# Reshaping a nanobody against a DUF4144 protein

A methionine, in a loop just beyond a short helical stretch, marked the site this nanobody faced on a DUF4144 domain-containing protein from Thaumasiovibrio subtropicus. The site also held several leucines, glutamates and aspartates. All structures and binding outcomes here were computed, and none was measured in the laboratory.

Target sequence: MIGTPQWPCILKLEGDDELLYLHDAQTFVDECKALMTTAGDRVIDSMGQSYSIDLNGEDTPILSPLKTVYTAYQLSQLIQAHEFSKAQVCLTKIQFAAVADAIAALAFSE

Starting nanobody: QVQLVESGGGLVQAGGSLRLSCAASGSIRRYYILGWYRQAPGKQRELVAAIKGRGSTEYADSVKGRFTLSRDNAKNTVYLQMNSLKPEDTAVYYCNVKRIDSYWGQGTQVTVSS

The two are predicted to dock like this:
């Protein structure tokens, strides 16, 4: 991997509001082997740094840092969309003080 | 928590064709395995076709060359094109998606008359 993301991360699949929790680098590699990824998919690390995914060399994904760095507010919006997509109901506003807290909360989302 | 709804089943004469659809209530991009199973009366449920990994597709030997599994991620739908149907293809067909857990539809009846 070119980038060294701060784990855990989330995987945001383009067109899918349901987020995927990435505990560590091995989890990320396993997901890339198991799923069809596209150029619009993103990894967001515990500091809010976003990455694009490149499957150069079939089995070894590459994370390249992008300009976008997500704030805790932006991560909170992603988590709110995630929870709405699962439940299809109006939810109380979700807000986190830090990106790392938002990503940690995702680990327990059903 | 995805809901799956199958459609496209029915009664068809041997040699005919049907296309089954499985509409998902959410994105199918996150599932590791997408496929179809079938169960004839008095028989165990058996795999018909599955998409695994990044597009590797497996078929039961009895359907190879006759059935084609496909997916449309934008419509969150999985399809099974069934050609050259035979009476032994008569069964209830179930859509299945799997990530950690498996999720199943309610099934659609396919009946092939001789």
């Amino acid at each position: 991997m070119i980038g060294t993301p701060q784990w855990p991360c989330i995987l945001k699949l383009e067109g899918d509001d349901e987020l995927l929790y990435l505990h560590d680098a091995q989890t990320f590699v396993d997901e890339c082997k198991a799923l069809m990824t596209t150029a619009g998919d993103r990894v967001i690390d515990s500091m809010g740094q976003s990455y694009s995914i490149d499957l150069n060399g079939e089995d070894t994904p590459i994370l390249s840092p992008l300009k976008t760095v997500y704030t805790a507010y932006q991560l909170s919006q992603l988590i709110q969309a995630h929870e709405f997509s699962k439940a299809q109901v109006c939810l109380t506003k979700i807000q986190f003080a830090a990106v790392a807290d938002a990503i940690a909360a995702l680990a327990f989302s059903e | 928590q995805v809901q799956l709804v199958e459609s496209g089943g029915g009664l068809v004469q041997a040699g005919g064709s049907l296309r089954l659809s499985c509409a998902a209530s959410g994105s199918i991009r996150r599932y590791y395995i997408l496929g179809w199973y079938r169960q004839a009366p008095g028989k165990q449920r058996e795999l018909v076709a599955a998409i695994k990994g990044r597009g590797s597709t497996e078929y039961a030997d009895s359907v190879k060359g006759r059935f084609t599994l496909s997916r449309d991620n934008a419509k969150n739908t999985v399809y099974l094109q069934m050609n050259s149907l035979k009476p032994e293809d008569t069964a209830v067909y179930y859509c299945n998606v799997k990530r950690i857990d498996s999720y199943w539809g309610q099934g659609t009846q396919v009946t092939v008359s001789s």

Numbering ran sequentially along each chain rather than following an antibody scheme. Every substitution was made in the binder, and each variant was compared with the current lead, at first the starting nanobody.

In the starting model, the binder's CDR1 supplied R29 and R30, which formed salt bridges with target D41 and E18, respectively, and Y32, which hydrogen-bonded to target E31. R54 in CDR2 paired with target D59, and R99 in CDR3 with target E31.

## Round 1: R30→L + Y32→F

R30→L + Y32→F came out far behind in the prediction. Binder R30 had paired with target E18 and leaned on L20, while Y32 had lain against target E31, A34 and L35. Leucine and phenylalanine offered greasy surface but no polar group for either glutamate, a plausible reason why no reliable pose emerged.

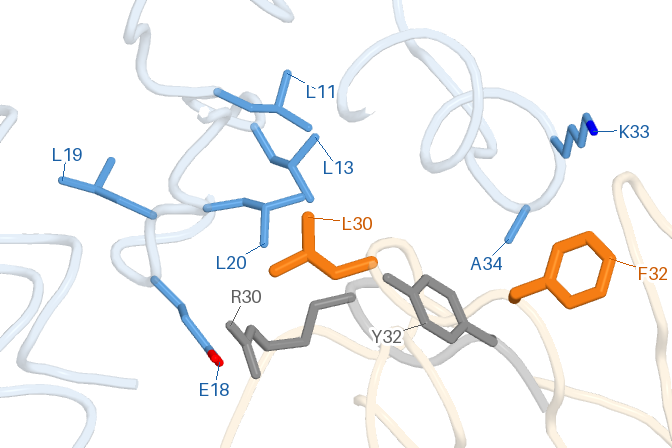
R30→L + Y32→F near target E18, L20 and A34, with old side chains gray, new ones orange and target residues blue. Here and below, any dashes link polar atoms that lie close in one sampled model; the discussion ignores those that don't recur across predictions.

## Round 2: R30→F + Y32→N

With R30→F + Y32→N, computed binding fell steeply. Phenylalanine could not replace the salt bridge to target E18, and asparagine lacked the ring that had covered target A34 and L35. The variant could not be placed with confidence, and either loss might have been responsible.

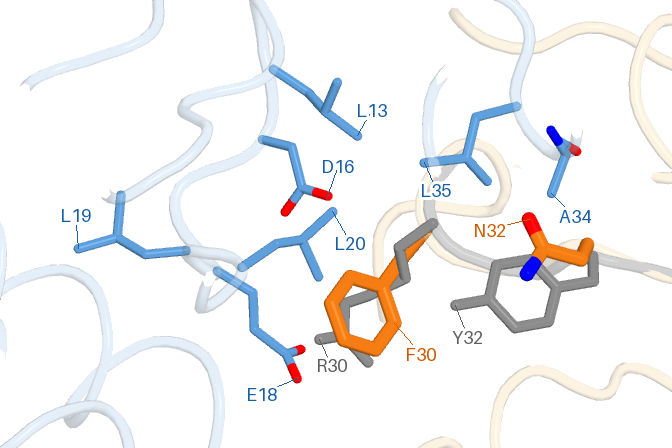
R30→F + Y32→N laid onto the earlier pose, near target E18, L20, A34 and L35.

## Round 3: S27→Y + G55→K + R99→E

S27→Y + G55→K + R99→E also finished far behind in the prediction. Binder S27 had rested against target D16, and G55 in CDR2 had no consistent partner. Reversing the charge that R99 presented to target E31 probably introduced repulsion, though the other substitutions could have contributed to the uncertain pose.

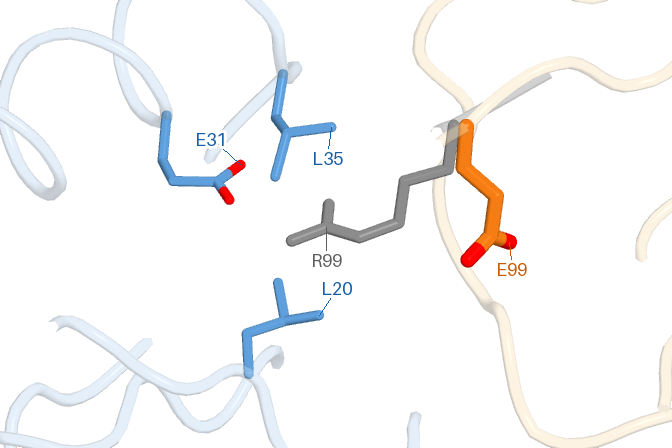
R99→E laid onto the earlier pose, beside target L20, E31 and L35.

## Round 4: Y31→R + R54→D

Computed binding dropped sharply with Y31→R + R54→D. Binder Y31, in CDR1, had only grazed target L35, but R54 had contacted target K33, L35 and L55 and paired with D59. A short, negative aspartate seemed ill suited to either job, and no dependable pose remained.

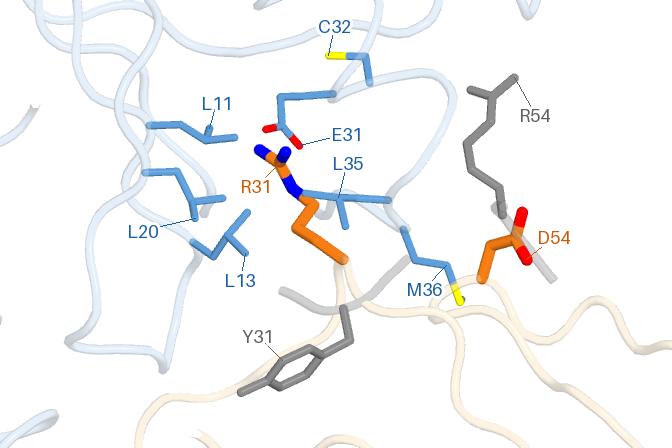
Y31→R + R54→D laid onto the earlier pose, near target C32, L35 and M36.

## Round 5: S27→Y + G53→T

S27→Y + G53→T landed far behind in the prediction, with no settled pose. Both substitutions added bulk, at binder 27 beside target D16 and at binder 53 in CDR2, where glycine had brushed target K33 and A34. Crowding was possible, but such light contacts explained little.

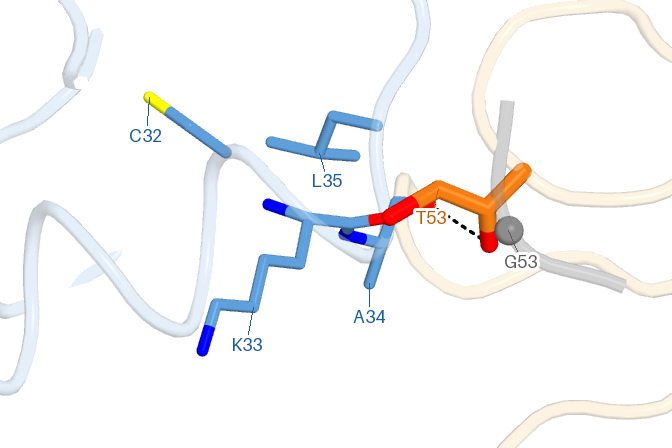
G53→T beside target K33, A34 and L35.

## Round 6: S27→G + Y32→K

S27→G + Y32→K came out ahead in the prediction and became the current lead. Locally, contact shrank: binder G27 only skimmed target D16, and K32 kept target A34 while giving up the tyrosine's contacts with E31 and L35. Binder R54 also left target L55.

Elsewhere, the binder's framework residue Q1 gained a backbone-to-backbone hydrogen bond with target K86, and R29 reached target T38. Glycine's flexibility may have let the loop settle differently, and lysine's charge may have suited the acidic surroundings, but neither effect was isolated.

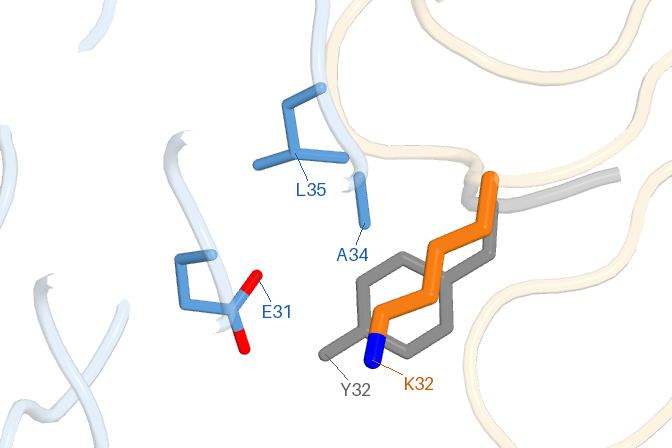
Y32→K near target E31, A34 and L35.

## Round 7: G27→S + R54→G

G27→S + R54→G sent computed binding far down and left the pose in doubt. Serine had been tolerated at binder 27 in the starting design, so suspicion fell mainly on position 54. Glycine removed the long side chain that had stretched across target K33, L35 and M36.

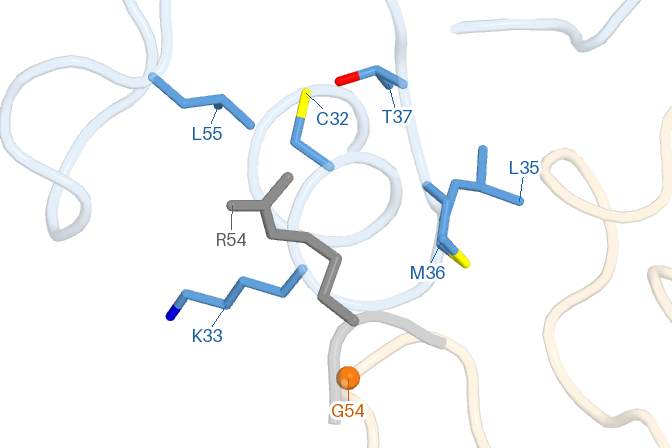
R54→G near target K33, L35 and M36.

## Round 8: R30→K + Y31→T + R99→T

The prediction put R30→K + Y31→T + R99→T far behind, without a trustworthy pose. Lysine preserved the charge facing target E18, while threonine at binder 31 replaced a ring that had scarcely met target L35. The likeliest cost was at binder 99, where threonine lacked the charge for target E31 and perhaps the reach for L20.

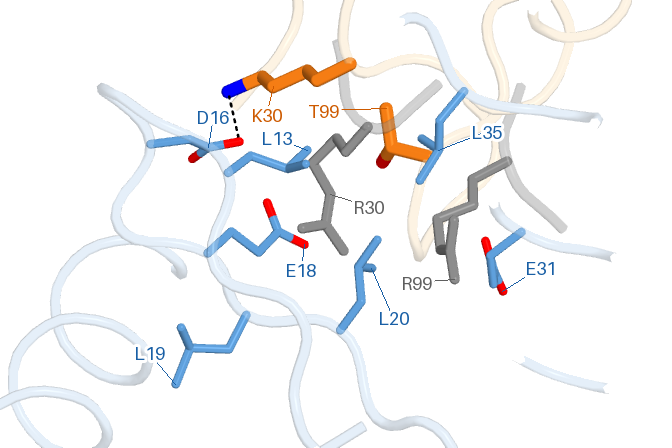
R30→K + R99→T near target E18, L20 and E31.

## Round 9: G27→S + K32→R

G27→S + K32→R came out about level in the prediction, so the current lead stayed. Binder R32 added a salt bridge to target E31 while keeping A34, and S27 again rested on target D16. However, binder Q1 lost its hydrogen bond to target K86, so gains and losses may have cancelled.

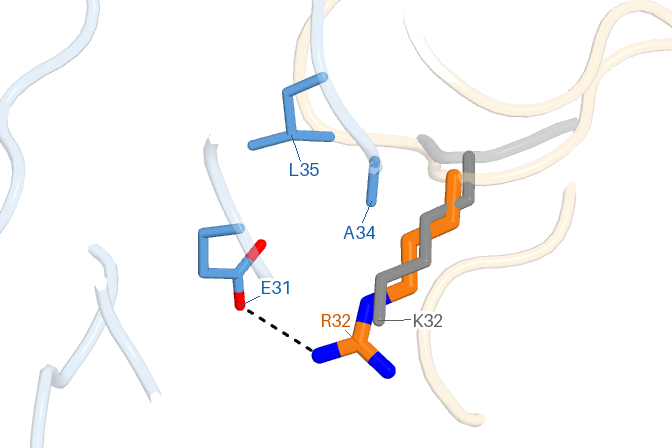
K32→R beside target E31, A34 and L35.

## Round 10: G27→R + R30→K + R54→W

Computed binding went down heavily with G27→R + R30→K + R54→W. Binder 30 stayed positive opposite target E18, but position 27 gained a long side chain near target D16, and a rigid ring replaced the flexible R54 along target K33, L35 and M36. Either larger change might have prevented a credible pose.

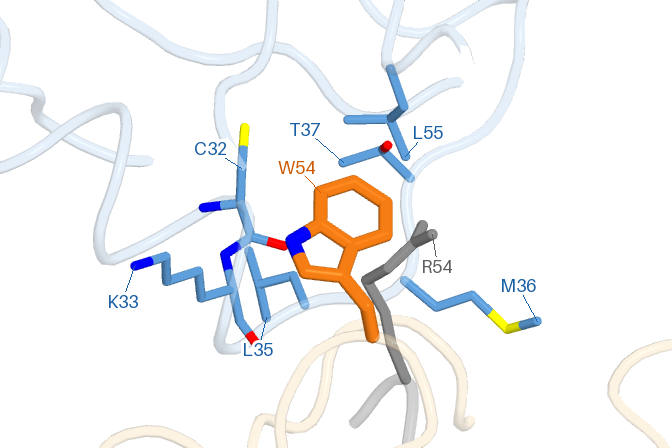
R54→W near target K33, L35 and M36.

## Round 11: R30→K + K32→R

With R30→K + K32→R, computed binding went up, and both substitutions entered the current lead. Binder K30 kept the arginine's contacts with target E18 and L20 and added a salt bridge to D16. Binder R32 paired with target E31 and still touched A34.

Unlike round 9, this variant retained G27 and carried K30, so the gain could not be assigned to R32 alone. It also suggested that K30 had not, by itself, caused the drops in rounds 8 and 10.

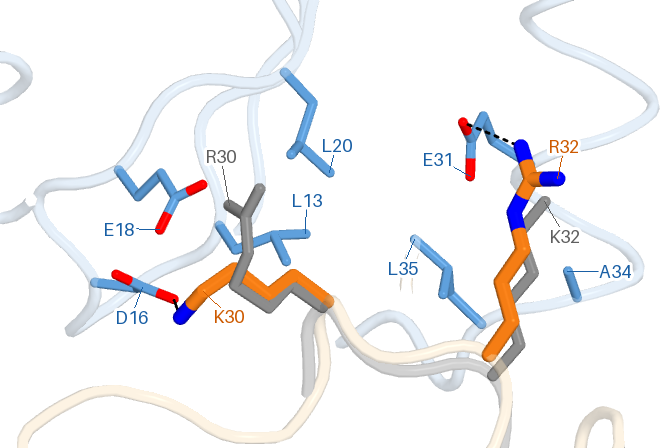
R30→K + K32→R among target D16, E18, L20, E31 and A34.

## Round 12: R32→Y + L34→I + G53→N

R32→Y + L34→I + G53→N fell far behind in the prediction. Tyrosine gave up the salt bridge to target E31, and asparagine added a polar side chain near target K33 and A34. Binder L34, in CDR1, had no regular target contact, though a differently branched side chain could have disturbed the nanobody's own packing. With no firm pose, the cause stayed unclear.

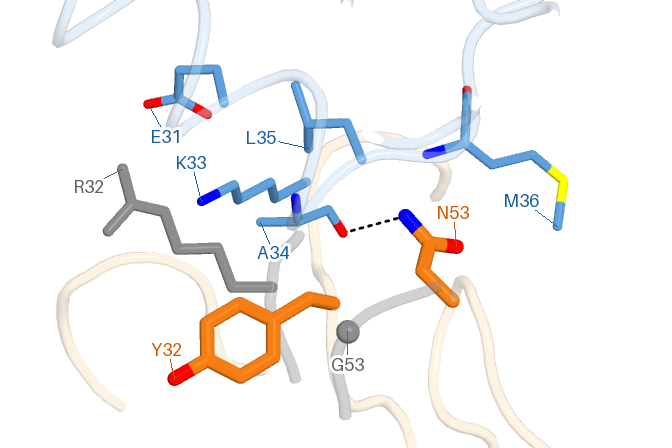
R32→Y + G53→N near target E31, A34, L35 and M36.

## Round 13: K30→R + R32→Y + S102→P

K30→R + R32→Y + S102→P lowered computed binding greatly, and the pose became unreliable. The two reversions removed the residues that had bridged to target D16 and E31, yet that pairing had docked in the starting design. Binder S102 had no lasting target contact, but proline may have distorted CDR3, which carried R99.

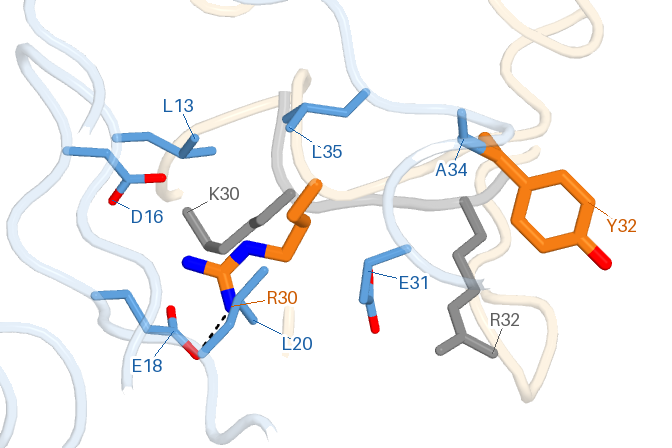
K30→R + R32→Y near target D16, E18 and E31.

## Round 14: R29→K + G53→W + R99→D

R29→K + G53→W + R99→D trailed far behind in the prediction, with no convincing pose. Binder R29 had paired with target D41, hydrogen-bonded to the backbones of E14 and M36, and touched L13 and T38. Lysine's single amino group probably could not reproduce that network. Tryptophan at binder 53 also risked crowding, and aspartate at 99 risked repelling target E31.

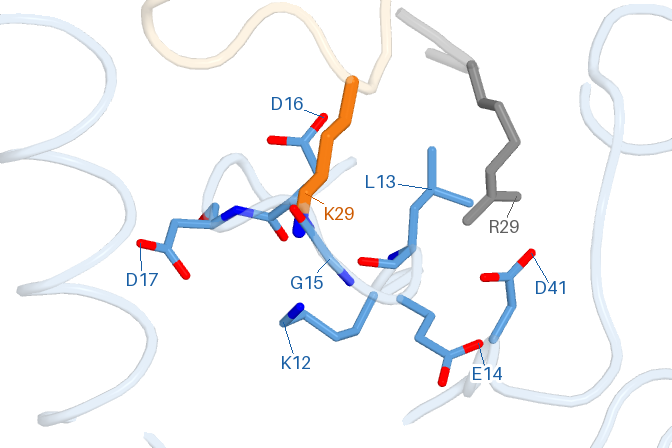
R29→K laid onto the earlier pose, near target L13, E14 and D41.

## Round 15: G53→D + R99→W

After G53→D + R99→W, computed binding was far lower. Tryptophan might have covered target L20 but could not replace the salt bridge to E31. Aspartate at binder 53 brought negative charge toward a largely acidic site. Either could have accounted for the poorly defined pose.

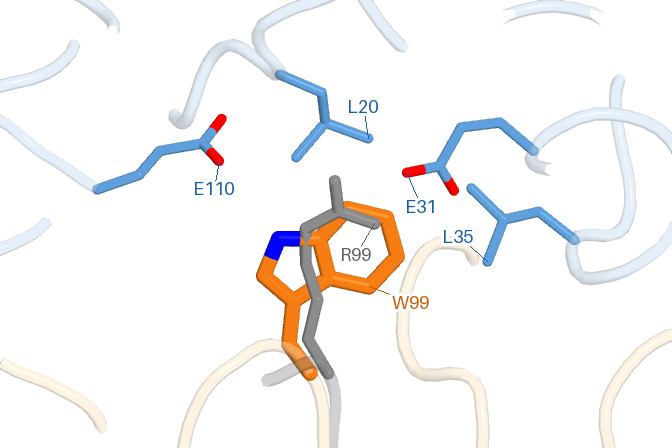
R99→W laid onto the earlier pose, near target L20, E31 and E110.

## Round 16: G27→D + R29→K + Y31→W

G27→D + R29→K + Y31→W ended far behind in the prediction, again without a secure pose. Binder D27 would have faced the like charge of target D16, and W31 enlarged a side chain beside target L35. Lysine once more replaced the arginine linking target D41 to nearby backbone, leaving several plausible causes.

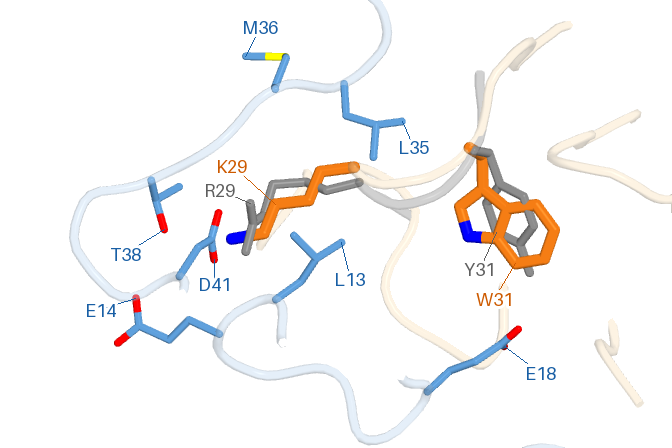
R29→K + Y31→W laid onto the earlier pose, near target E14, L35, M36 and D41.

## Round 17: R29→A + R99→F

Computed binding plunged with R29→A + R99→F, and no clear pose was found. Alanine stripped away the group that had held target D41 and the E14 and M36 backbones, while phenylalanine offered no charge to target E31. Losing both arginines probably removed too much anchoring.

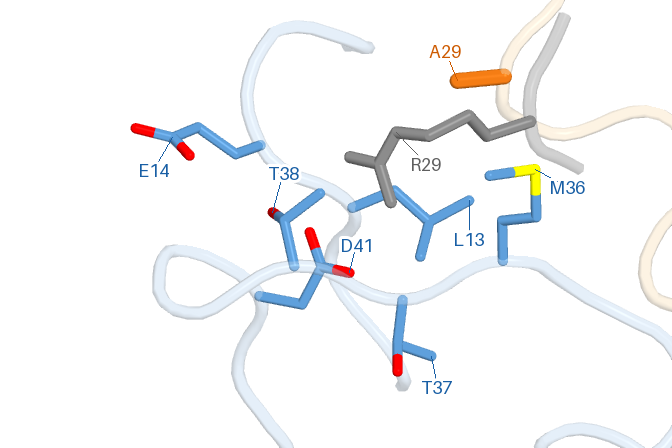
R29→A near target L13, E14, M36 and D41.

## Round 18: K30→N + Y31→S

K30→N + Y31→S came out far behind in the prediction. Short, neutral asparagine could not form lysine's salt bridges to target D16 and E18, a likely reason the pose was lost. Binder Y31 had made only glancing contact with target L35, though its ring may have supported the loop.

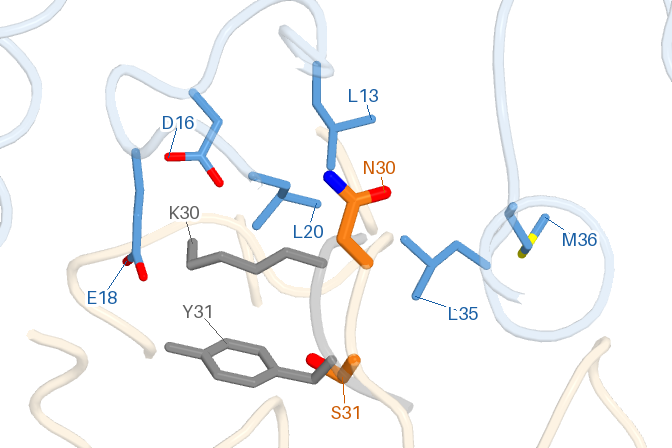
K30→N + Y31→S laid onto the earlier pose, near target D16, E18, L20 and L35.

## Round 19: R32→Y + G53→N + I100→R

R32→Y + G53→N + I100→R came out ahead in the prediction and was carried forward. Binder Y32 traded the salt bridge to target E31 for a hydrogen bond and lay against E31, A34 and L35. Binder N53 met target L35 and hydrogen-bonded to the M36 backbone, although binder R54 lost contact with target K33. In CDR3, R100 formed a salt bridge with target E110, which isoleucine had only brushed.

Round 12 had included the same Y32 and N53. The contrast suggested that I34 had hurt, that R100 helped, or both.

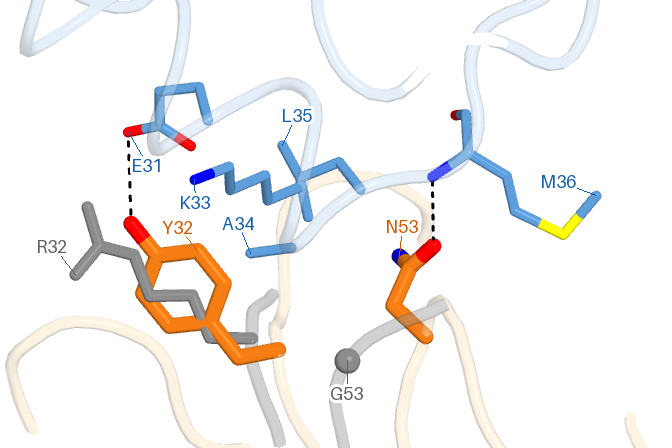
R32→Y + G53→N beside target E31, A34, L35 and M36.

## The final design

The round 19 variant was the best overall, far ahead of the start in predicted binding and with a confidently modelled interface. It carried S27→G + R30→K + G53→N + I100→R, with position 32 back at tyrosine.

Final nanobody: QVQLVESGGGLVQAGGSLRLSCAASGGIRKYYILGWYRQAPGKQRELVAAIKNRGSTEYADSVKGRFTLSRDNAKNTVYLQMNSLKPEDTAVYYCNVKRRDSYWGQGTQVTVSS

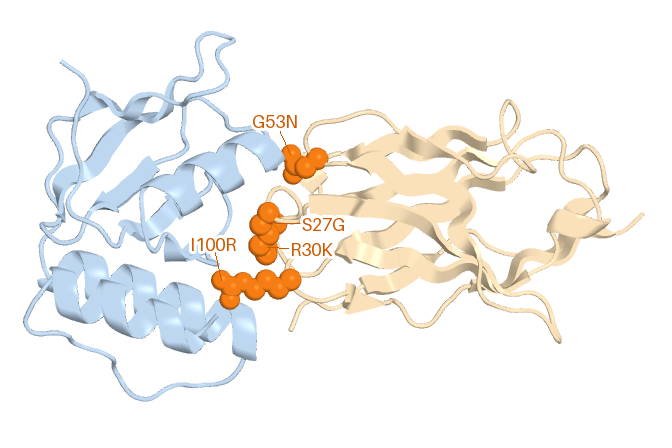
The whole final complex, with the target pale blue, the binder pale orange and side chains that differ from the start shown as orange spheres.

## What this target wanted from a binder

The predictions favored long, positive side chains facing the target's acids: binder R29 at D41, K30 between D16 and E18, R99 at E31 and R100 at E110. Most also made nonpolar contact, R29 with target L13, and K30 and R99 with target L20.

Along the target's C32 to M36 stretch, they favored close packing combined with hydrogen bonds. Binder Y32 covered target A34 and L35 while bonding to E31, though lysine and arginine also served there. Binder R29 and N53 bonded to the target's M36 backbone, and R54 to that of C32. Glycine at binder 27 accompanied the backbone bond from binder Q1 to target K86.

The predictions disfavored every variant that replaced binder R29, R54 or R99, removed the charge at 30, changed Y31, introduced an acidic residue, or put a large side chain at 27. Because substitutions always came in groups, these patterns were firmer than the verdict on any single residue.